Engineer: The target is a bacterial polynucleotide kinase: MGGWIGVDLDGTLAEYDGWKGEEHIGKPIPAMVERVQQWLAKGYEVRVFTARVSTRESDELAAVKHAIHEWTKRHIGTPLVSTCSKDYAMVELWDDRCVQVIPNTGQPVDPDRAGRHRVGPDFLG

The starting design is a 67-residue minibinder: MKIDNVAPLVDVSSIVSKALEDYGIDLKKNVEVEAVILGKFGDEYLVQLRVRENGRTTLYEVFAKKQ

Folding the sequences together gives this model.
Amino acid sequence: MGGWIGVDLDGTLAEYDGWKGEEHIGKPIPAMVERVQQWLAKGYEVRVFTARVSTRESDELAAVKHAIHEWTKRHIGTPLVSTCSKDYAMVELWDDRCVQVIPNTGQPVDPDRAGRHRVGPDFLG
Amino acid sequence: MKIDNVAPLVDVSSIVSKALEDYGIDLKKNVEVEAVILGKFGDEYLVQLRVRENGRTTLYEVFAKKQ
């Protein structure tokens, strides 16, 4: 299988309880960490998909990526690439703040999650 | 092997070789590597490696010290 799996950081891989600075990442969420480890063991490429790396200053970007690199190395067992952008090769996304749609229909897979558009400063990430 | 955005003070070939070794990537016929320096953290440079082999592209990121 070609391509890469995107996994959000705050709220998906790591516990999130509000913004505490660019170098602070919460405790690992065991179920998601174990899932990523299983994918890596099967040879899938996994990237951290996060708004944290959307900064444009090169040294600030390096500092943010360093924090993620060390966190993933420590809690997952290997450092992961981080990105805020899709490309053609992304095959799926795991994110606590998304609504999956059935292809070519505009219909949500889970109607109970559809229409949740409350966005506050506490859920940036 | 292609290497882009190289700072003059960085030994890019040794950085790329180290990263390829650490990730178990064997430089054989039909393997292409592109390297981009994305920024600096302390005395290290963040290097993104794009490795193409047999139509598959894999990304790696490594922090490498200035020589």
């Amino acid at each position: 299988m070609g391509g890469w799996i995107g996994v959000d950081l705050d709220g998906t891989l790591a516990e999130y309880d509000g913004w505490k600075g660019e170098e602070h990442i919460g405790k690992p969420i065991p179920a998601m960490v174990e899932r990523v480890q299983q994918w890596l063991a099967k040879g899938y490429e996994v990237r951290v998909f996060t708004a944290r790396v959307s900064t444009r200053e090169s040294d600030e970007l390096a500092a943010v990526k360093h924090a993620i690199h060390e966190w993933t190395k420590r809690h997952i067992g290997t450092p992961l690439v981080s990105t805020c952008s899709k490309d053609y090769a992304m095959v799926e996304l795991w994110d606590d703040r998304c609504v999956q749609v059935i292809p070519n229909t505009g219909q949500p897979v889970d109607p109970d999650r559809a229409g949740r558009h409350r966005v506050g400063p506490d859920f940036l990430g | 092997m292609k290497i882009d955005n190289v700072a003059p003070l960085v030994d890019v070939s040794s950085i790329v070789s180290k990263a390829l070794e650490d990730y178990g990537i064997d430089l054989k016929k039909n393997v292409e590597v592109e390297a981009v320096i994305l920024g600096k953290f302390g005395d290290e440079y963040l290097v993104q490696l794009r490795v193409r082999e047999n139509g598959r592209t894999t990304l790696y990121e490594v922090f490498a010290k200035k020589q």

How does it sit?

Analyst: All structures and binding effects here are computed predictions, not experimental findings. The binder's third strand makes a backbone hydrogen bond from Leu59 to target Glu45, and its Glu61 forms a salt bridge with target Lys65. Binder Phe41, Leu46 and Phe63 cover the target helix carrying that lysine.

Engineer: Is G39N with E61L enhancing, neutral or detrimental?

Analyst: Severely detrimental, by prediction, with no reliable pose. Binder Gly39 originally grazes target Ser58, Asp59 and Ala62, so asparagine may crowd them, while leucine cannot replace Glu61's salt bridge.

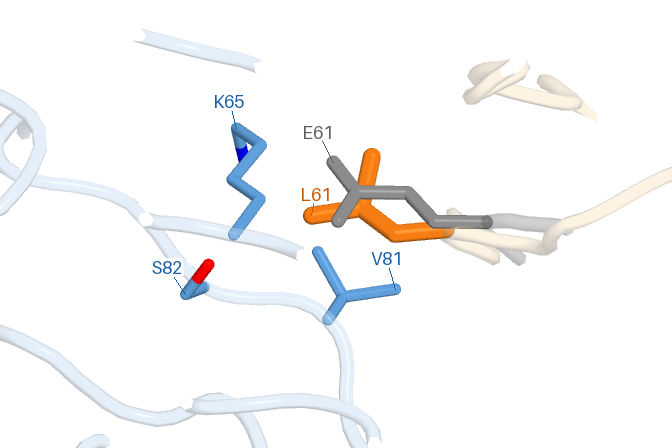
E61L overlaid on the earlier pose, with the old side chain gray, the new orange, and target Lys65, Val81 and Ser82 blue. The close-ups each come from a single predicted structure, whose polar contacts are dashed; some don't hold up in repeat predictions, and the text doesn't count them.

Engineer: Label K40R with T58K as gain, loss or neutral.

Analyst: Neutral in the prediction. Binder Arg40 keeps the backbone hydrogen bond to target Asp59, and Lys58 rests on target Glu45 as threonine does. Binder Arg56 loses its bond to target Gly43. The start remains the incumbent.

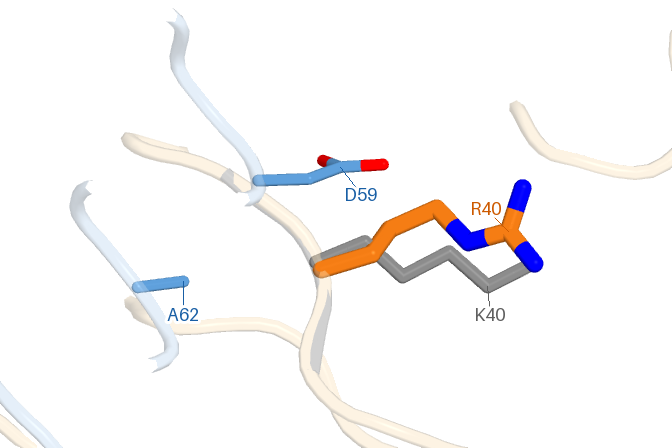
K40R beside target Asp59 and Ala62.

Engineer: Do R56F, L59V and E61N weaken or strengthen the grip?

Analyst: They greatly weaken the predicted grip, leaving the placement uncertain. Phenylalanine cannot reproduce Arg56's hydrogen bond, valine shortens the side chain lying against target Arg47 and Val81, and asparagine lacks Glu61's charge.

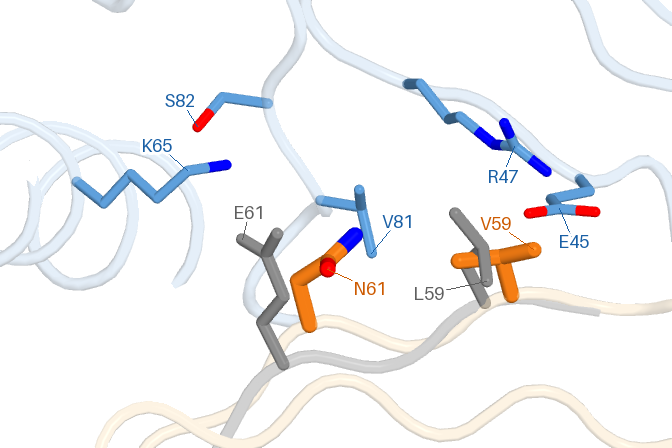
E61N and L59V overlaid on the earlier pose, with target Glu45, Arg47, Lys65, Val81 and Ser82.

Engineer: Classify V16L, K40R and E53V together.

Analyst: Strongly enhancing, as modelled, and this becomes the incumbent. Binder Arg40 adds a salt bridge to target Asp59. Binder Asp22 gains a hydrogen bond to target His69, a salt bridge to Lys73 and a backbone bond to Thr78, although binder Leu59 leaves target Val81. Positions 16 and 53 make no steady contact before or after, so they may help by settling the binder's helix against its sheet. No mutation earns sole credit.

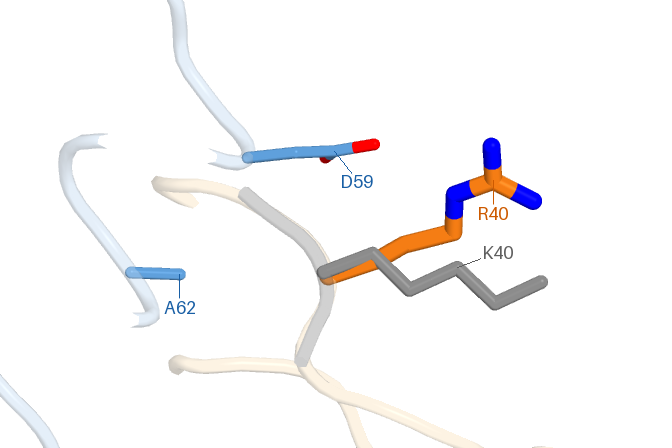
K40R with target Asp59 and Ala62.

Engineer: Is L38F with R56M a gain, a loss or neutral?

Analyst: Predicted neutral, so neither is kept. Binder Phe38 leans on target Lys65, which leucine only brushes, while Met56 trades the bond to target Gly43 for contact with Met1.

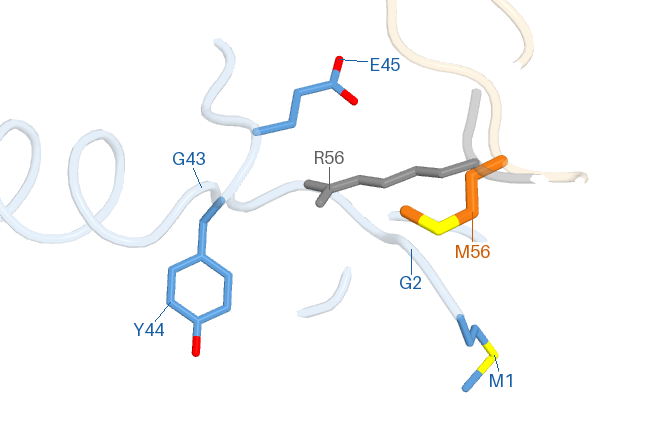
R56M near target Met1, Gly2, Gly43, Tyr44 and Glu45.

Engineer: What do L59V, E61I and F63V do to the grip?

Analyst: They are expected to weaken it sharply, and no dependable pose emerges. The binder gives up both the charge facing target Lys65 and the ring covering Lys65, His66 and His69, which valine is probably too small to replace.

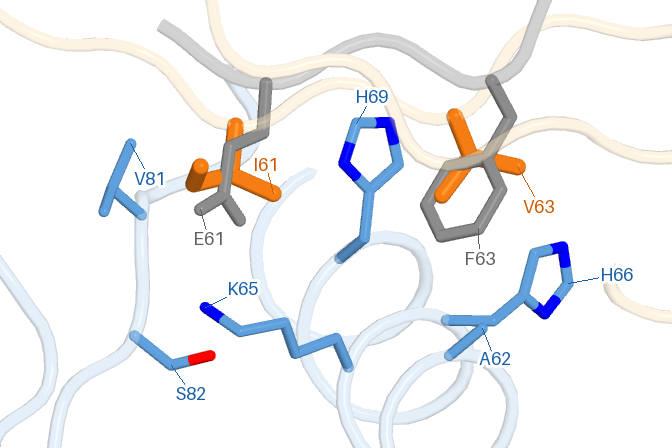
E61I and F63V overlaid on the earlier pose, with target Lys65, His66, His69 and Val81.

Engineer: How would you classify L46W, L59N and F63L?

Analyst: Highly detrimental in the model, with docking unresolved. Binder Leu46 fits against target Ala62 and Lys65, where tryptophan may be too bulky. The other mutations reduce nonpolar surface on the third strand.

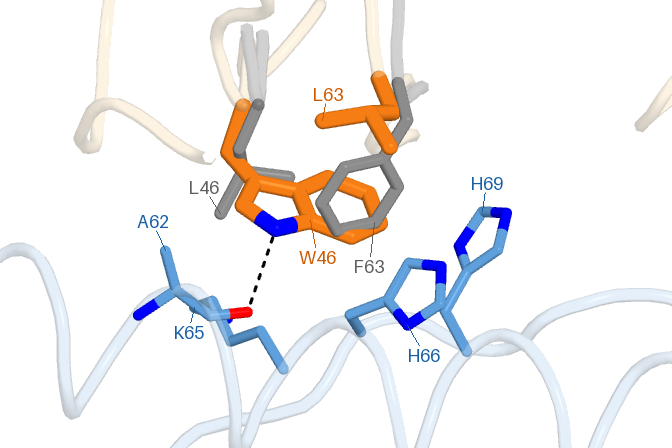
L46W and F63L beside target Ala62, Lys65, His66 and His69.

Engineer: Which label fits E61L with F63L?

Analyst: A large predicted loss, without a trustworthy pose. Both original residues touch target Lys65, and leucines apparently cannot substitute for an acid at its charged tip and a ring alongside.

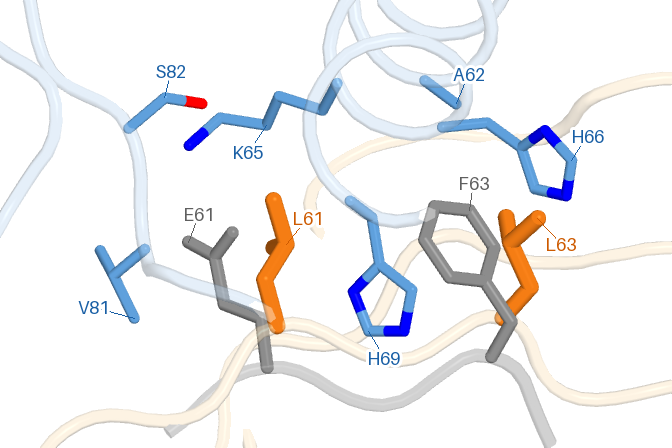
E61L and F63L overlaid on the earlier pose, with target Lys65, His66, His69 and Val81.

Engineer: Do F41Y, L46N and F63M tighten or loosen the hold?

Analyst: They loosen the computed hold greatly, and no clear placement remains. All three positions cover the target helix between Ala62 and His69. Polar asparagine may suit that patch poorly, but its effect is not isolated.

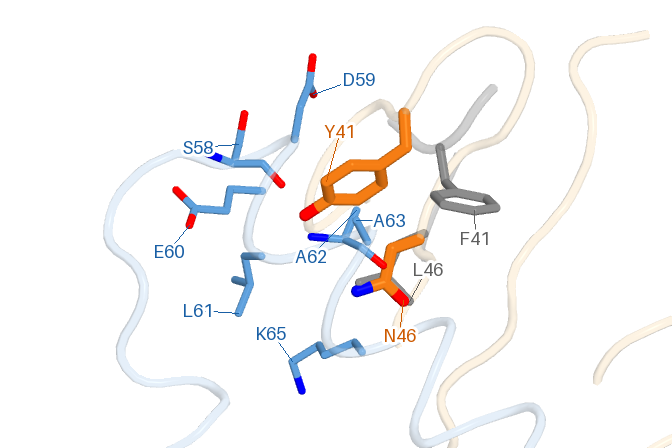
F41Y and L46N overlaid on the earlier pose, with target residues including Ala62, Ala63 and Lys65.

Engineer: Classify the effect of E21Q, D22I and R40P.

Analyst: Neutral for predicted affinity, so the incumbent stays. Binder Gln21 loses a glancing contact with target Lys73, and Ile22 drops aspartate's polar bonds but still touches target Pro79. Binder Pro40 lies against target Ser58 and Asp59 in place of arginine's bonds, and binder Leu38 meets target Lys65. The new packing may offset those losses.

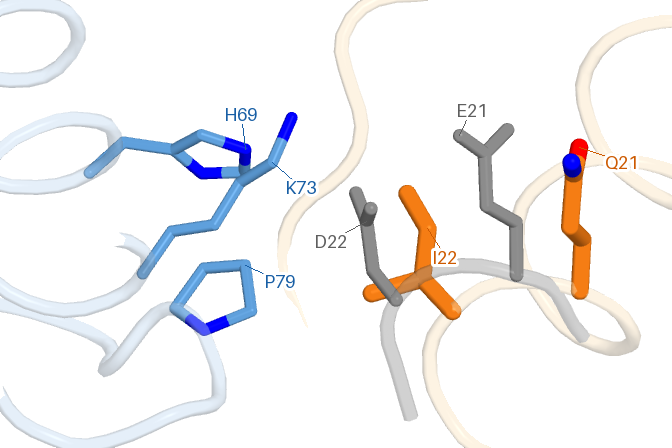
D22I and E21Q near target His69, Lys73 and Pro79.

Engineer: Gain, loss or neutral for T58Y, L59Y and E61D?

Analyst: A heavy loss is predicted, with no convincing pose. Tyrosines may crowd target Glu45 and Arg47, where threonine and leucine fit. Aspartate keeps Glu61's charge but may fall short of target Lys65.

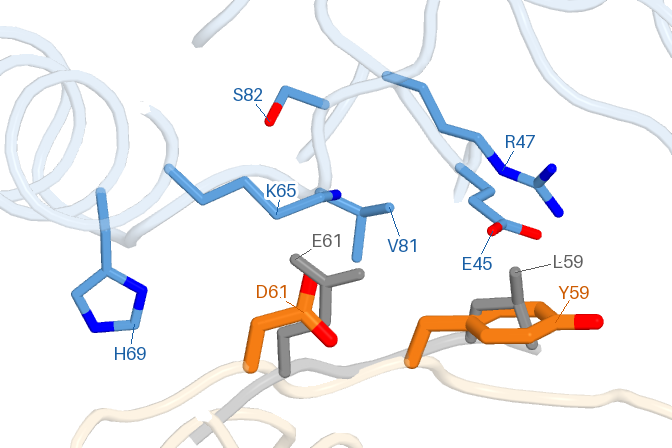
E61D and L59Y overlaid on the earlier pose, with target Glu45, Arg47, Lys65 and Val81.

Engineer: Does D22N with F41Y weaken or strengthen binding?

Analyst: Neither, as predicted binding is essentially unchanged, and the pair is not kept. Binder Asn22 loses the links to target His69 and Lys73 but retains Thr78 and Pro79. Binder Tyr41 covers target Ala62, Ala63 and His66 just as phenylalanine does.

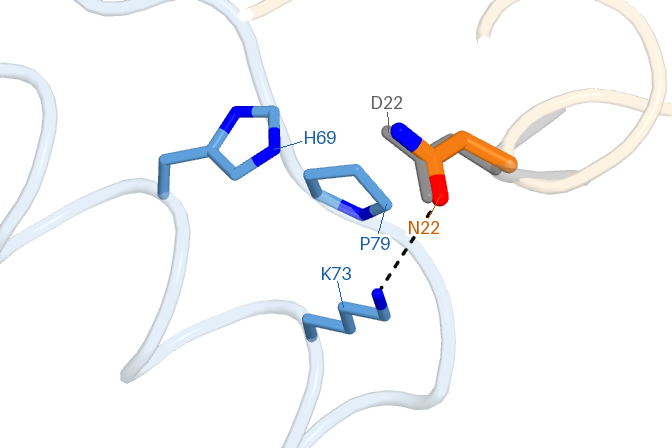
D22N near target His69, Lys73 and Pro79.

Engineer: Is Y23R with F41I enhancing, neutral or detrimental?

Analyst: Markedly detrimental, as computed. Binder Tyr23 rests on target Pro79, which arginine only skims, and Ile41 misses target Ala62. Binder Asp22 also loses its polar bonds, though Leu59 regains target Val81. Either ring may help seat the binder.

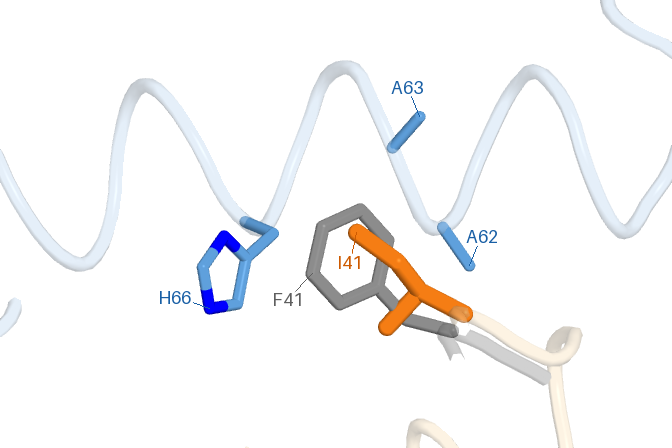
F41I beside target Ala62, Ala63 and His66.

Engineer: Label the variant with R56M and E61L.

Analyst: A large loss in modelled binding, with no settled pose. Since R56M is tolerated alongside L38F, the likelier cause is losing binder Glu61's salt bridge to target Lys65.

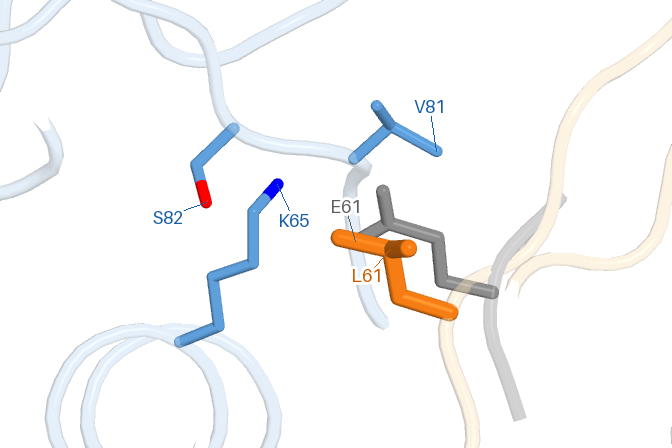
E61L overlaid on the earlier pose, with target Lys65, Val81 and Ser82.

Engineer: How does the grip respond to I3F with S13D?

Analyst: It is predicted to strengthen, making this the incumbent. Neither binder position, 3 in a loop or 13 in the helix, steadily touches the target before or after. Binder Arg56 gains contact with target Met1, but the contacts do not clearly explain the improvement.

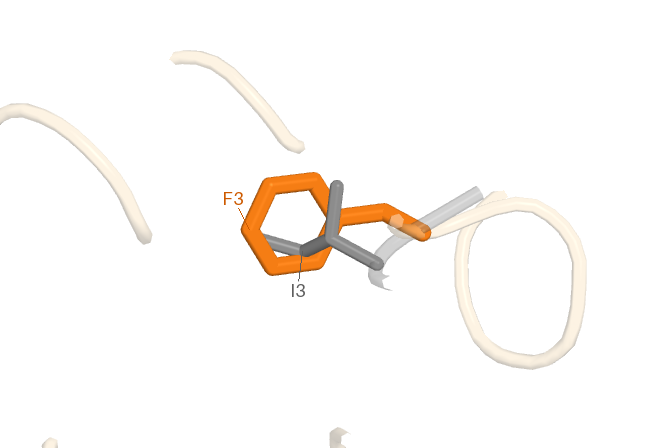
I3F, with no target residue close enough to draw.

Engineer: Classify G39H with L46D.

Analyst: Very detrimental, by prediction. Binder His39 lacks glycine's light contacts, and Asp46 leaves target Ala62 and scarcely reaches Lys65. Binder Arg40 loses its backbone bond and Glu61 its packing. A charge probably fits badly in leucine's nonpolar seat.

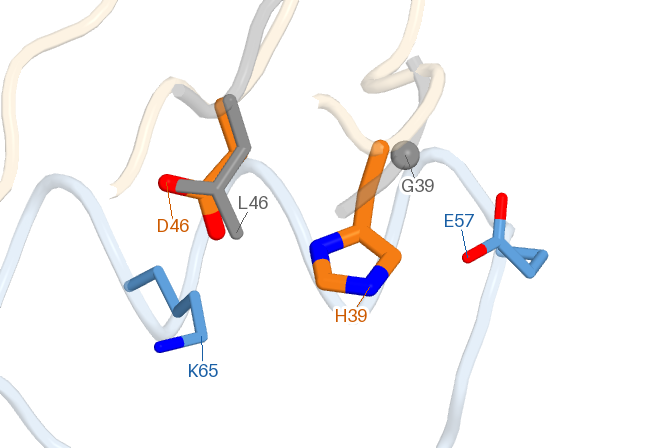
G39H and L46D near target Glu57 and Lys65, with the old binder overlaid on the new pose.

Engineer: Is G39H with L59K a gain, a loss or neutral?

Analyst: A steep computed loss, with the pose undetermined. Histidine may not fit where binder Gly39 approaches the target helix, and lysine puts a positive charge where Leu59 meets target Arg47.

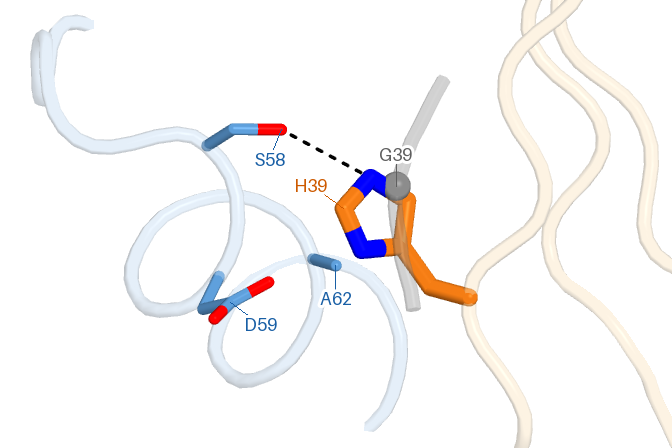
G39H beside target Ser58, Asp59 and Ala62.

Engineer: Do L59V and F63Y weaken or strengthen the hold?

Analyst: They weaken the predicted hold substantially. Binder Tyr63 keeps the ring's contacts and adds hydrogen bonds to the backbone of target Ala62 and His66. However, Val59 loses target Glu45 and Arg47, touching Val81 instead. The added bonds may not repay a disturbed third strand.

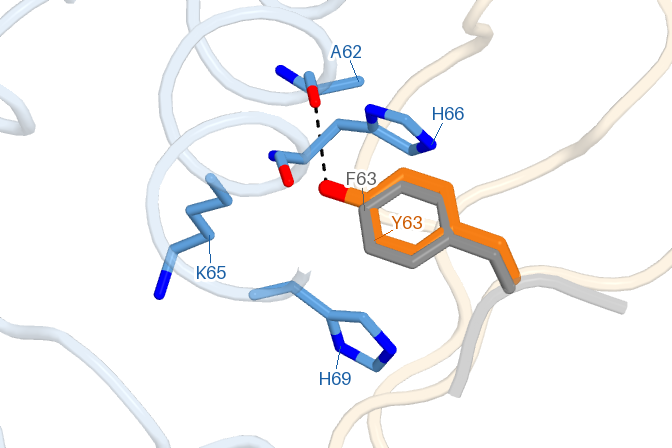
F63Y beside target Ala62, Lys65, His66 and His69.

Engineer: Which design is best overall?

Analyst: The one carrying I3F, S13D, V16L, K40R and E53V, predicted to bind far better than the start, with a confidently modelled interface: MKFDNVAPLVDVDSILSKALEDYGIDLKKNVEVEAVILGRFGDEYLVQLRVRVNGRTTLYEVFAKKQ

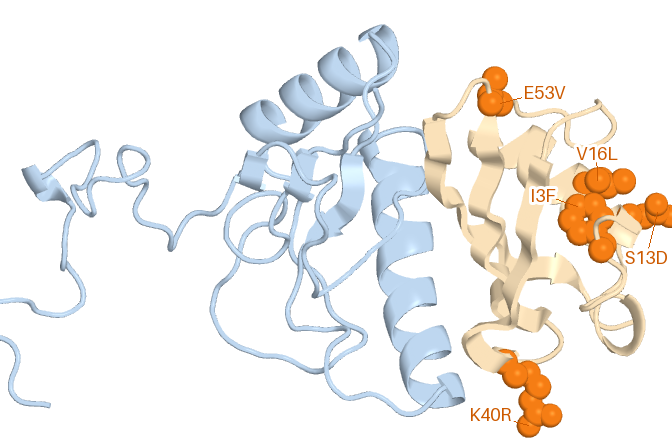
The final complex, with the target pale blue, the binder pale orange and side chains that differ from the start as orange spheres.

Engineer: What does this target want from a binder?

Analyst: The predictions favor glutamate at binder position 61 facing target Lys65, with Leu46, Phe63 and an aromatic ring at 41 covering the target helix. They also favor binder Leu59 against target Glu45 and Arg47, binder Tyr23 on target Pro79, and tiny glycine at binder position 39. Binder positions 22, 40, 56 and 58 tolerate some change, and mutations away from the interface are worth exploring.

They argue against neutralizing or shortening Glu61, enlarging Gly39, removing the contacting rings, or replacing Leu46 or Leu59. Because every variant combines mutations, these individual preferences remain inferences.